# Shaping a minibinder against an Rrf2 family regulator

The target is a bacterial Rrf2 family transcriptional regulator: MYLYGKTASNAIAIMSYLAERPDELVGSSEIAAARRISRALTAKLLTQLSAAGYVRGQPGPGGGYMLAKDASEINLLSIVALFEQTEGPSLCPFGQGWCGIEEPCPLHDTLLSLQERSAEFLENTRFSVFRPEPAGAVDGAEEDSDPGELSG

The starting design is a 65-residue minibinder: GPLEEALEMAERVYDVMRRDGGDDDDEEDAIEVVEEIAEENNLSDEEKEELKREMKAYIKRRKAQ

The predicted pose of the binder on its target:
């Protein structure tokens, strides 16, 4: 079971690249190279993301793209829903005949739990997780040695 | 209609690629994405072939400009 398909995965990759660079207009060719997505598909996804209000900017010399909203305002679910059916047919592997009618199928509770956890992840994860950290706030700069060398 | 909307998207994709520093491989890449656009717009097989033909003509005109 996948959280999202290839198209949504590519769209998230594009959005994450822009979220890492909140103060820059970024060209489609740079995005395509950085995320290893074809130039045509990158252009198509940027066009669709722009039409949906998540990206702004213009193609061409001196142009580029950036997020149209603060990265903290955009969750993964919004991008996935743009490219995927999120309320599709039942995922029950045994078909319609027994799940949800009189008795749930043997997999029902587990599948429902996975769907709920997946939905919670997509809903609660914002593109601000990709935002660069401010200079001077890095834990490694303190060099308190030692209880564990673990810096995180 | 669906064919006109698909063609507009396909043309915009090519224009973005070209303006952002395209090269000779852009035509092949743009045609590949046409098949995806055709499926998203539920085009018939006849409409898909027309979309490909129109896109090849569009690309040829843009290269001449």
């Amino acid at each position: 079971m996948y959280l999202y398909g290839k198209t949504a995965s590519n769209a998230i990759a594009i959005m994450s690249y822009l979220a890492e660079r909140p103060d820059e207009l970024v060209g489609s060719s740079e995005i395509a190279a950085a995320r290893r997505i074809s130039r045509a598909l990158t252009a198509k996804l940027l066009t669709q993301l722009s039409a949906a209000g998540y990206v702004r900017g213009q193609p061409g010399p001196g142009g580029g793209y950036m997020l149209a909203k603060d990265a903290s305002e955009i969750n993964l679910l919004s991008i996935v829903a743009l490219f995927e059916q999120t309320e599709g047919p039942s995922l029950c592997p045994f078909g319609q005949g027994w799940c949800g009618i009189e008795e749930p199928c043997p997999l029902h509770d587990t599948l429902l739990s996975l769907q709920e956890r997946s939905a919670e992840f997509l809903e609660n994860t914002r593109f601000s997780v990709f935002r660069p950290e401010p200079a001077g706030a890095v834990d490694g700069a303190e060099e308190d040695s030692d209880p564990g060398e673990l810096s995180g | 209609g669906p064919l006109e909307e698909a063609l507009e998207m396909a043309e915009r994709v090519y224009d973005v690629m070209r303006r952002d520093g395209g090269d000779d491989d852009d035509e092949e890449d743009a045609i590949e994405v046409v098949e995806e656009i055709a499926e998203e717009n539920n085009l018939s097989d006849e409409e898909k072939e027309e979309l490909k033909r129109e896109m090849k003509a569009y690309i040829k005109r843009r290269k001449a400009q």

The site centers on a target helix that presents positively charged Arg39 and Lys44 around small Ala40, Ala43 and Thr47. Beside it lie the target's Ser28 and Ser29, and a stretch of strand and loop carrying Pro59, Gly60 and Tyr65. The binder's first helix lays methionines and valines on this surface, while its second offers acidic side chains to the positive charges.

Every structure and binding effect here is computed, not measured. Each variant is compared with the working design, the best one so far. Residues belong to the binder unless identified as the target's.

## 1. V13H and D29Y

Val13, in helix 1, rests against target Ala40, Ala43 and Lys44, while Asp29, in helix 2, grazes target Ala40. The predicted effect on binding is unfavorable. No reliable bound arrangement emerges. The larger rings may crowd the target helix, though neither change is tested alone.

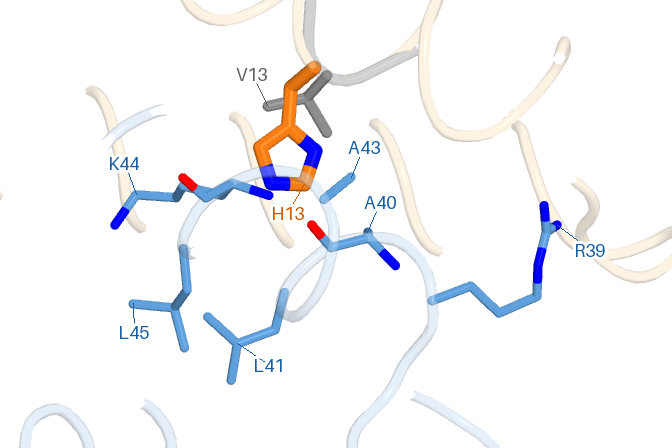
V13H laid onto the earlier pose, with the old side chain gray, the new one orange, and target residues including Ala40, Ala43 and Lys44 blue. Throughout, dashed lines are the polar contacts of just the one model drawn; the description keeps to bonds found in a majority of the models.

## 2. D20M and E36Q

Loop residue Asp20 hydrogen-bonds to target Ser28, Ser29 and Gly60, and Glu36 in helix 2 forms a salt bridge with target Lys44. This variant's modelled binding roughly matches the working design, which stays in place. Met20 lies against target Gln58, Pro59, Gly64 and Tyr65, and Gln36 against target Leu41 and Lys44. New packing may offset the lost polar bonds.

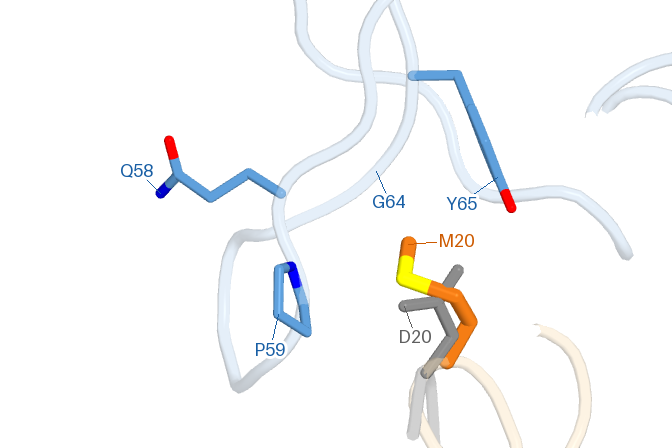
D20M near target Gln58, Pro59 and Tyr65, with the old binder laid onto the new pose.

## 3. D23R and D29E

Asp23, in the loop, only brushes target Arg39, as Asp29 does target Ala40. The result is a predicted gain in binding, and both changes carry forward. Glu29 hydrogen-bonds to the backbone of target Arg39 and Ala40, probably helped by its extra reach. Arg23 packs against target Arg39 despite their like charges, so its contribution is unclear.

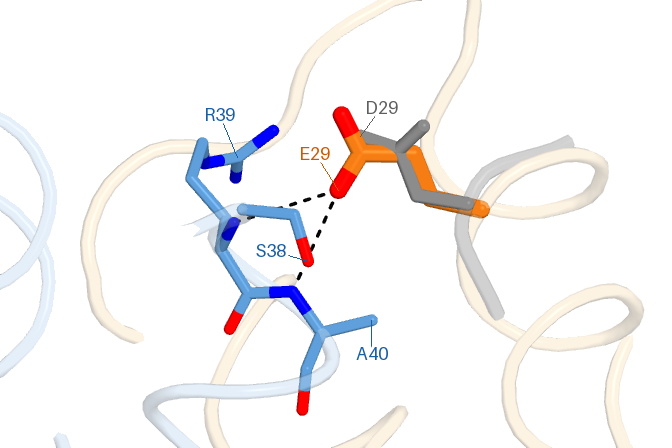
D29E beside target Ser38, Arg39 and Ala40.

## 4. R12L, R19A and E40L

In helix 1, Arg12 leans on target Thr47 and Arg19 skims target Pro59 and Gly60. Glu40, in helix 2, pairs with target Lys44 and hydrogen-bonds to target Gln48. The computed effect is strongly unfavorable, with no dependable pose. Leucine cannot replace the salt bridge, which may be part of the cost.

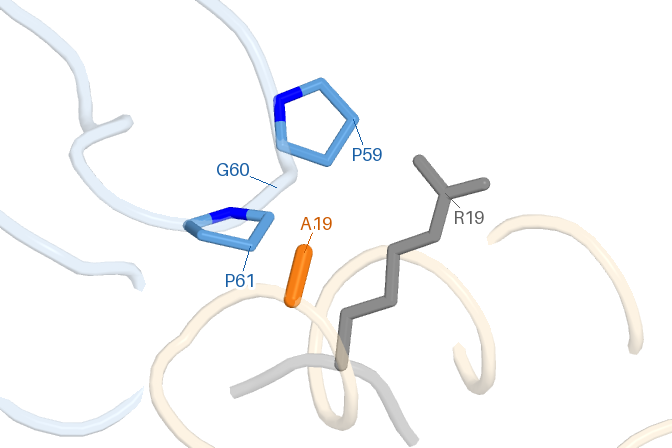
R19A beside target Pro59, Gly60 and Pro61.

## 5. D26S and E36N

Asp26, in helix 2, forms a salt bridge with target Arg39. Glu36 does so with target Lys44 and also hydrogen-bonds to target Thr7. The variant is predicted to underperform the working design. Ser26 makes no lasting contact, and Asn36 offers only a hydrogen bond to target Lys44. Losing both charge pairs is a plausible cause.

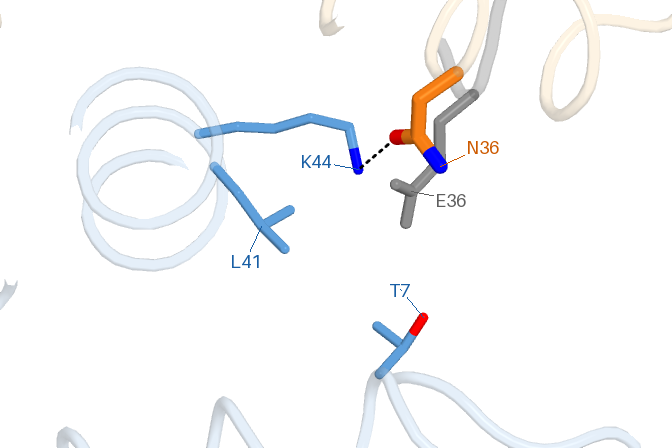
E36N with target Thr7, Leu41 and Lys44.

## 6. E29T and I37L

Glu29 bonds to the backbone of target Arg39 and Ala40, and Ile37 in helix 2 sits against target Lys44. Predicted binding shows a large loss. The variant cannot be placed with confidence, so contacts offer no explanation.

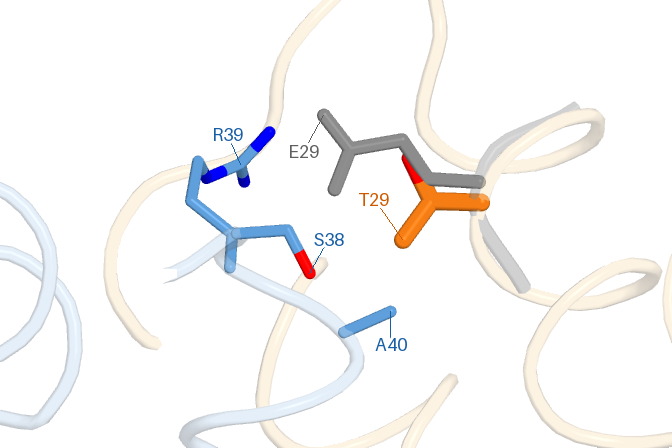
E29T laid onto the earlier pose, near target Ser38, Arg39 and Ala40.

## 7. R12G and R19M

Arg12 contacts target Thr47, while Arg19 hardly reaches target Pro59 and Gly60. The expected effect on binding is unfavorable. Met19 settles against target Pro59, but Gly12 scarcely meets target Thr47. In this setting, nothing seems to make up for the missing side chain.

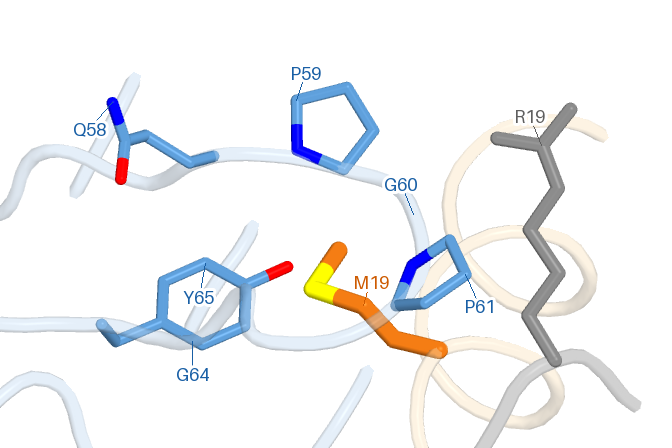
R19M among target Gln58, Pro59, Gly60 and Tyr65.

## 8. D26L and E36D

Asp26 and Glu36 pair with target Arg39 and Lys44, respectively. Modelled binding falls short of the working design. Both replacements make only glancing contact, and Glu29 loses its bonds to the target backbone. Leucine lacks the charge for a salt bridge, and aspartate at 36 appears to lack the reach.

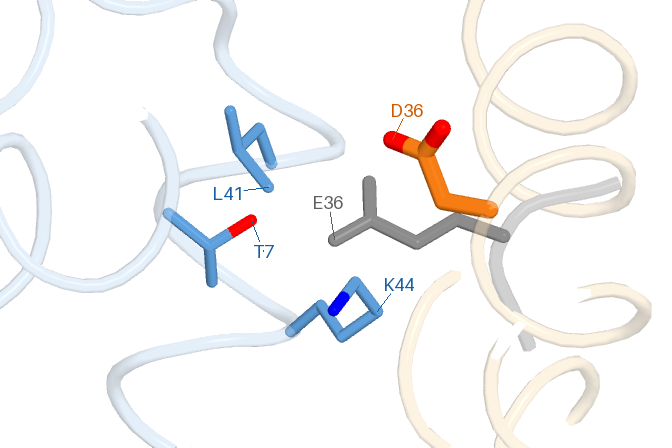
E36D with target Thr7, Leu41 and Lys44.

## 9. R19L and D25W

Arg19 lightly touches target Pro59 and Gly60, and loop residue Asp25 lightly touches target Arg39. The prediction is a large loss in binding, without a trustworthy pose. Such faint contacts don't explain it, although trading an acid for a bulky ring near a positive charge could matter.

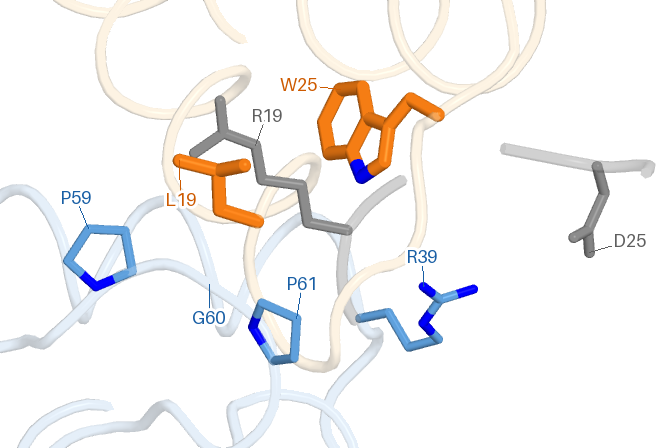
R19L and D25W with target Arg39, Pro59 and Gly60.

## 10. M17L and R19M

Met17, in helix 1, lies against target Arg39 and Ala40, and Arg19 remains at the fringe of target Pro59 and Gly60. The predicted effect is favorable, and both changes join the working design. Leu17 keeps the same partners, while Met19 packs against target Pro59. A flexible nonpolar chain should suit the proline ring, but R19M also appeared in variant 7, so its benefit alone is unproven.

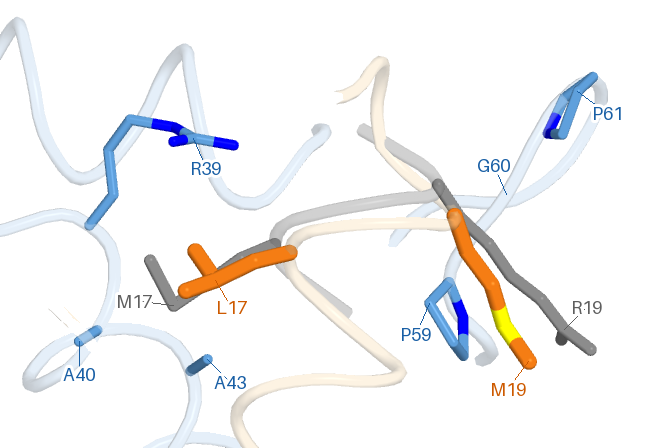
M17L and R19M with target Arg39, Ala40 and Pro59.

## 11. R12G, E29T and E36M

Arg12 now only grazes target Thr47. Glu29 bonds to the backbone of target Arg39 and Ala40, and Glu36 to target Thr7 and Lys44. Computed binding trails the working design. Gly12 stays marginal, Thr29 hydrogen-bonds to target Arg39, and Met36 covers target Ala40, Leu41 and Lys44. Helix 1 also trades contacts, and the new arrangement may not repay the polar bonds given up.

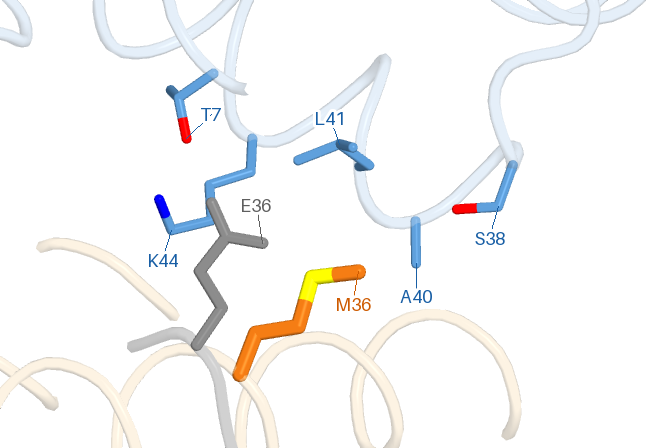
E36M with target Thr7, Ala40, Leu41 and Lys44.

## 12. V13A and V33A

Val13 meets target Ala40 and Lys44, and Val33, in helix 2, meets target Ala40 and Leu41. The outcome is a steep loss in predicted binding, with no convincing pose. Trimming both valines at once probably leaves too little nonpolar surface around target Ala40.

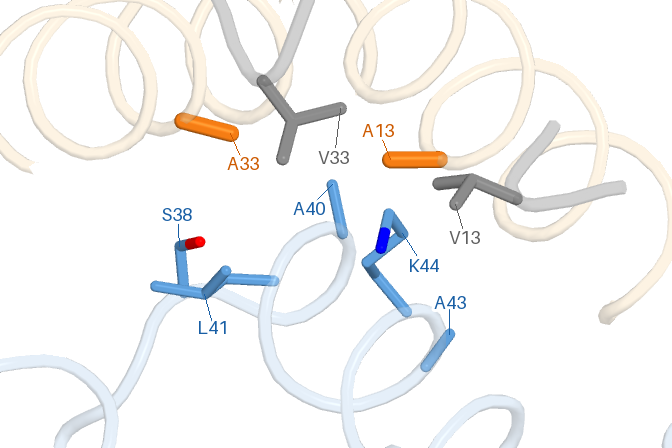
V13A and V33A around target Ala40, Leu41, Ala43 and Lys44.

## 13. V16N and E29D

Val16, in helix 1, touches target Ala43 and Pro59, while Glu29 holds the backbone of target Arg39 and Ala40. The modelled effect is strongly unfavorable, and the binder's placement is uncertain. Asparagine may be too polar for this patch, and returning to aspartate may put the backbone out of reach.

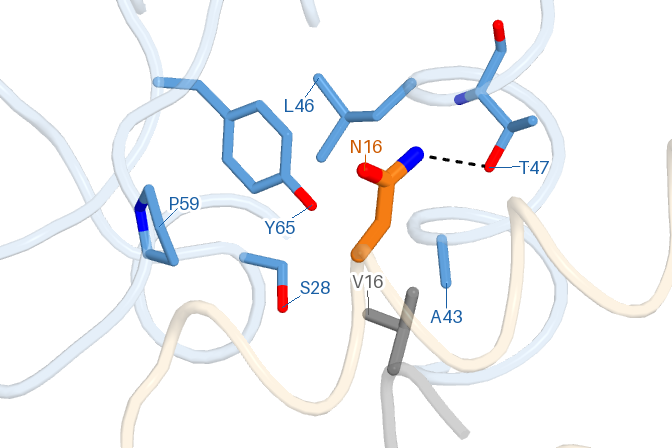
V16N among target Ala43, Leu46, Pro59 and Tyr65.

## 14. V13A, E36M and I37L

Val13, Glu36 and Ile37 all contact target Lys44, with Val13 also on target Ala40 and Glu36 bonded to target Thr7. The variant's predicted binding outperforms the working design, and all three changes are kept.

Ala13 sits against target Ala43, Met36 against target Leu41 and Lys44, and Leu37 against target Lys44. Lysine's hydrocarbon stem can suit nonpolar neighbors, and alanine may let helix 1 settle differently while Val33 remains. Each change previously appeared in a losing variant, so the combination seems to matter.

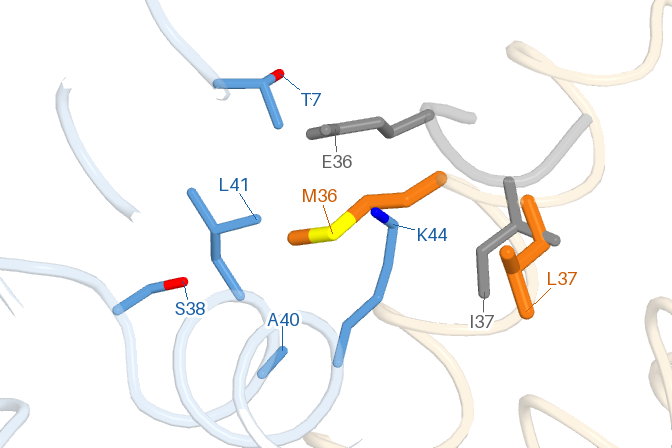
E36M and I37L with target Ala40, Leu41 and Lys44.

## 15. M19V and D25P

Met19 rests on target Pro59, and Asp25 now forms a salt bridge with target Arg39. Computed binding shows a large loss. Val19 still reaches target Pro59 and adds target Gly60, but Pro25 has no stable contact and Asp26 loses its salt bridge too. Proline may reshape the loop, at a cost that a new bridge from Glu29 to target Arg39 cannot cover.

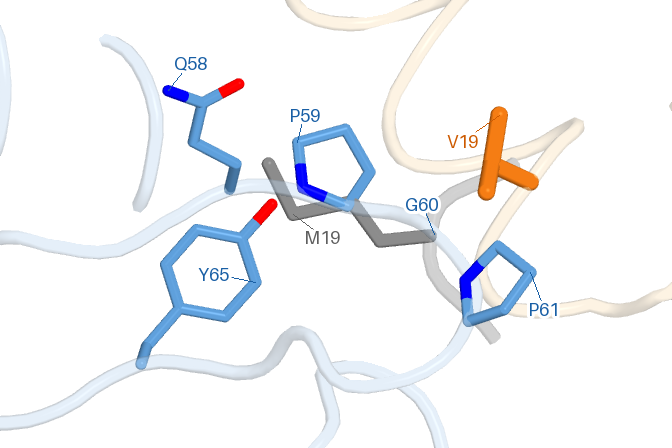
M19V beside target Pro59, Gly60 and Tyr65.

## 16. M9H, L17W and M19T

Along helix 1, Met9 touches target Thr47 and Gln48, Leu17 touches target Arg39 and Ala43, and Met19 touches target Pro59. The predicted effect is strongly unfavorable, and no clear pose results. Tryptophan may be too bulky, and the polar replacements may pack less well than methionine.

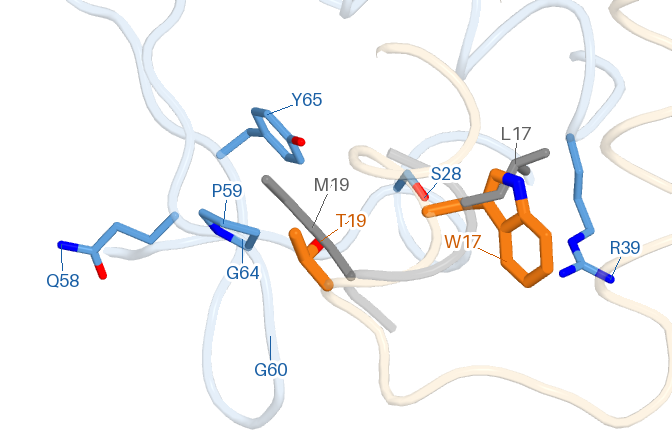
M19T and L17W with target Arg39, Pro59 and Tyr65.

## 17. R12G and E29T

Arg12 lies against target Thr47, while Glu29 contacts target Arg39 and Ala40, bonding to the latter's backbone. Modelled binding surpasses the working design, and both changes are adopted.

The Gly12 backbone hydrogen-bonds to target Thr47, Thr29 hydrogen-bonds to target Arg39, and Met19 extends to target Gly57 and Gly64. This sequence differs from variant 11 only by Ala13 and Leu37. Small side chains at both 12 and 13 may let helix 1 approach more closely.

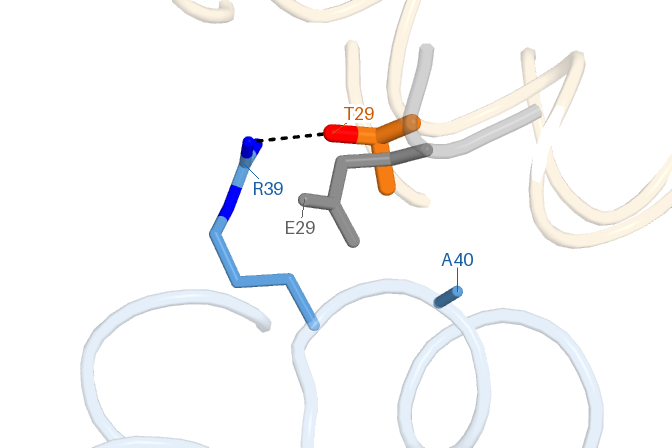
E29T beside target Arg39 and Ala40.

## 18. A13P and V16I

Ala13 touches target Ala43 and bonds through its backbone to target Thr47. Val16 nestles among target Ala43, Leu46, Thr47 and Tyr65. The result is a large predicted loss. Ile16 keeps those neighbors and Pro13 contacts target Ala43 and Thr47, but the backbone bonds from positions 12 and 13 disappear. Proline, which lacks an amide hydrogen and distorts helices, is the likelier cause, though it is not tested alone.

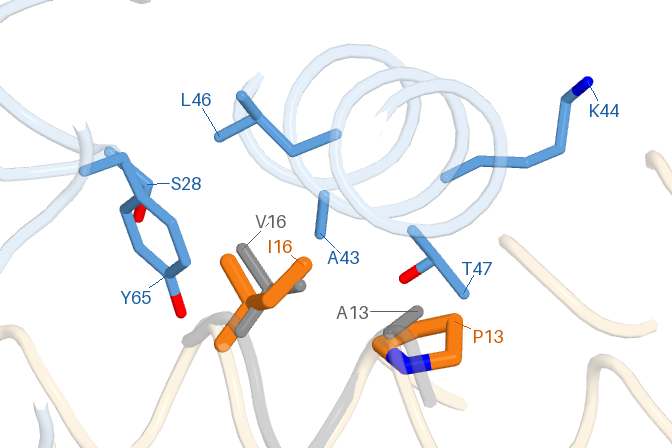
V16I and A13P with target Ala43, Leu46, Thr47 and Tyr65.

## What this target wants from a binder

Variant 17 is the best design overall, with a confidently modelled interface and far better predicted binding than the start. It carries R12G, V13A, M17L, R19M, D23R, D29T, E36M and I37L.

Its sequence is: GPLEEALEMAEGAYDVLRMDGGRDDDEETAIEVVEMLAEENNLSDEEKEELKREMKAYIKRRKAQ

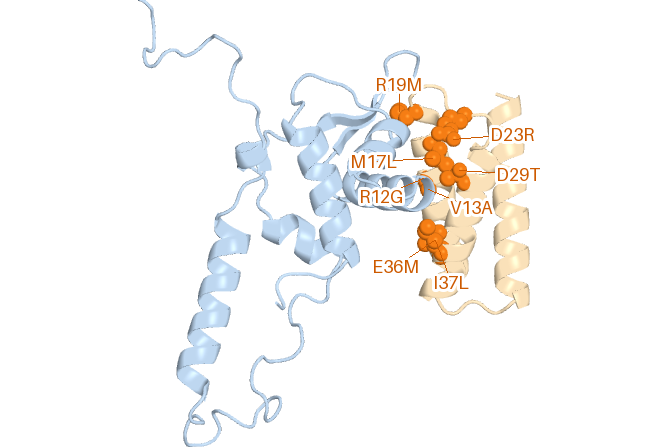
The final complex, with the target pale blue, the binder pale orange and side chains that differ from the start as orange spheres.

On helix 1, the predictions favor small residues flanked by nonpolar ones. Gly12 and Ala13 together present their backbone to target Thr47. Met9, Val16 and Leu17 pack along the target helix, and Met19 spreads over the region around target Pro59 and Tyr65.

On the loop and helix 2, they favor acids bordering a nonpolar patch. Asp25 and Asp26 pair with target Arg39, which also takes a hydrogen bond from Thr29, and Glu40 pairs with target Lys44. Between them, Val33, Met36 and Leu37 cover target Ala40, Leu41 and Lys44.

The predictions disfavor variants that remove the acids at 25, 26 or 40, put large rings at 13, 17 or 29, introduce proline at 13 or 25, make position 16 polar, or shrink 13 and 33 together. All of these lessons come from combined changes, and several residues in the best design first appeared in losing variants, so each is best judged together with its neighbors.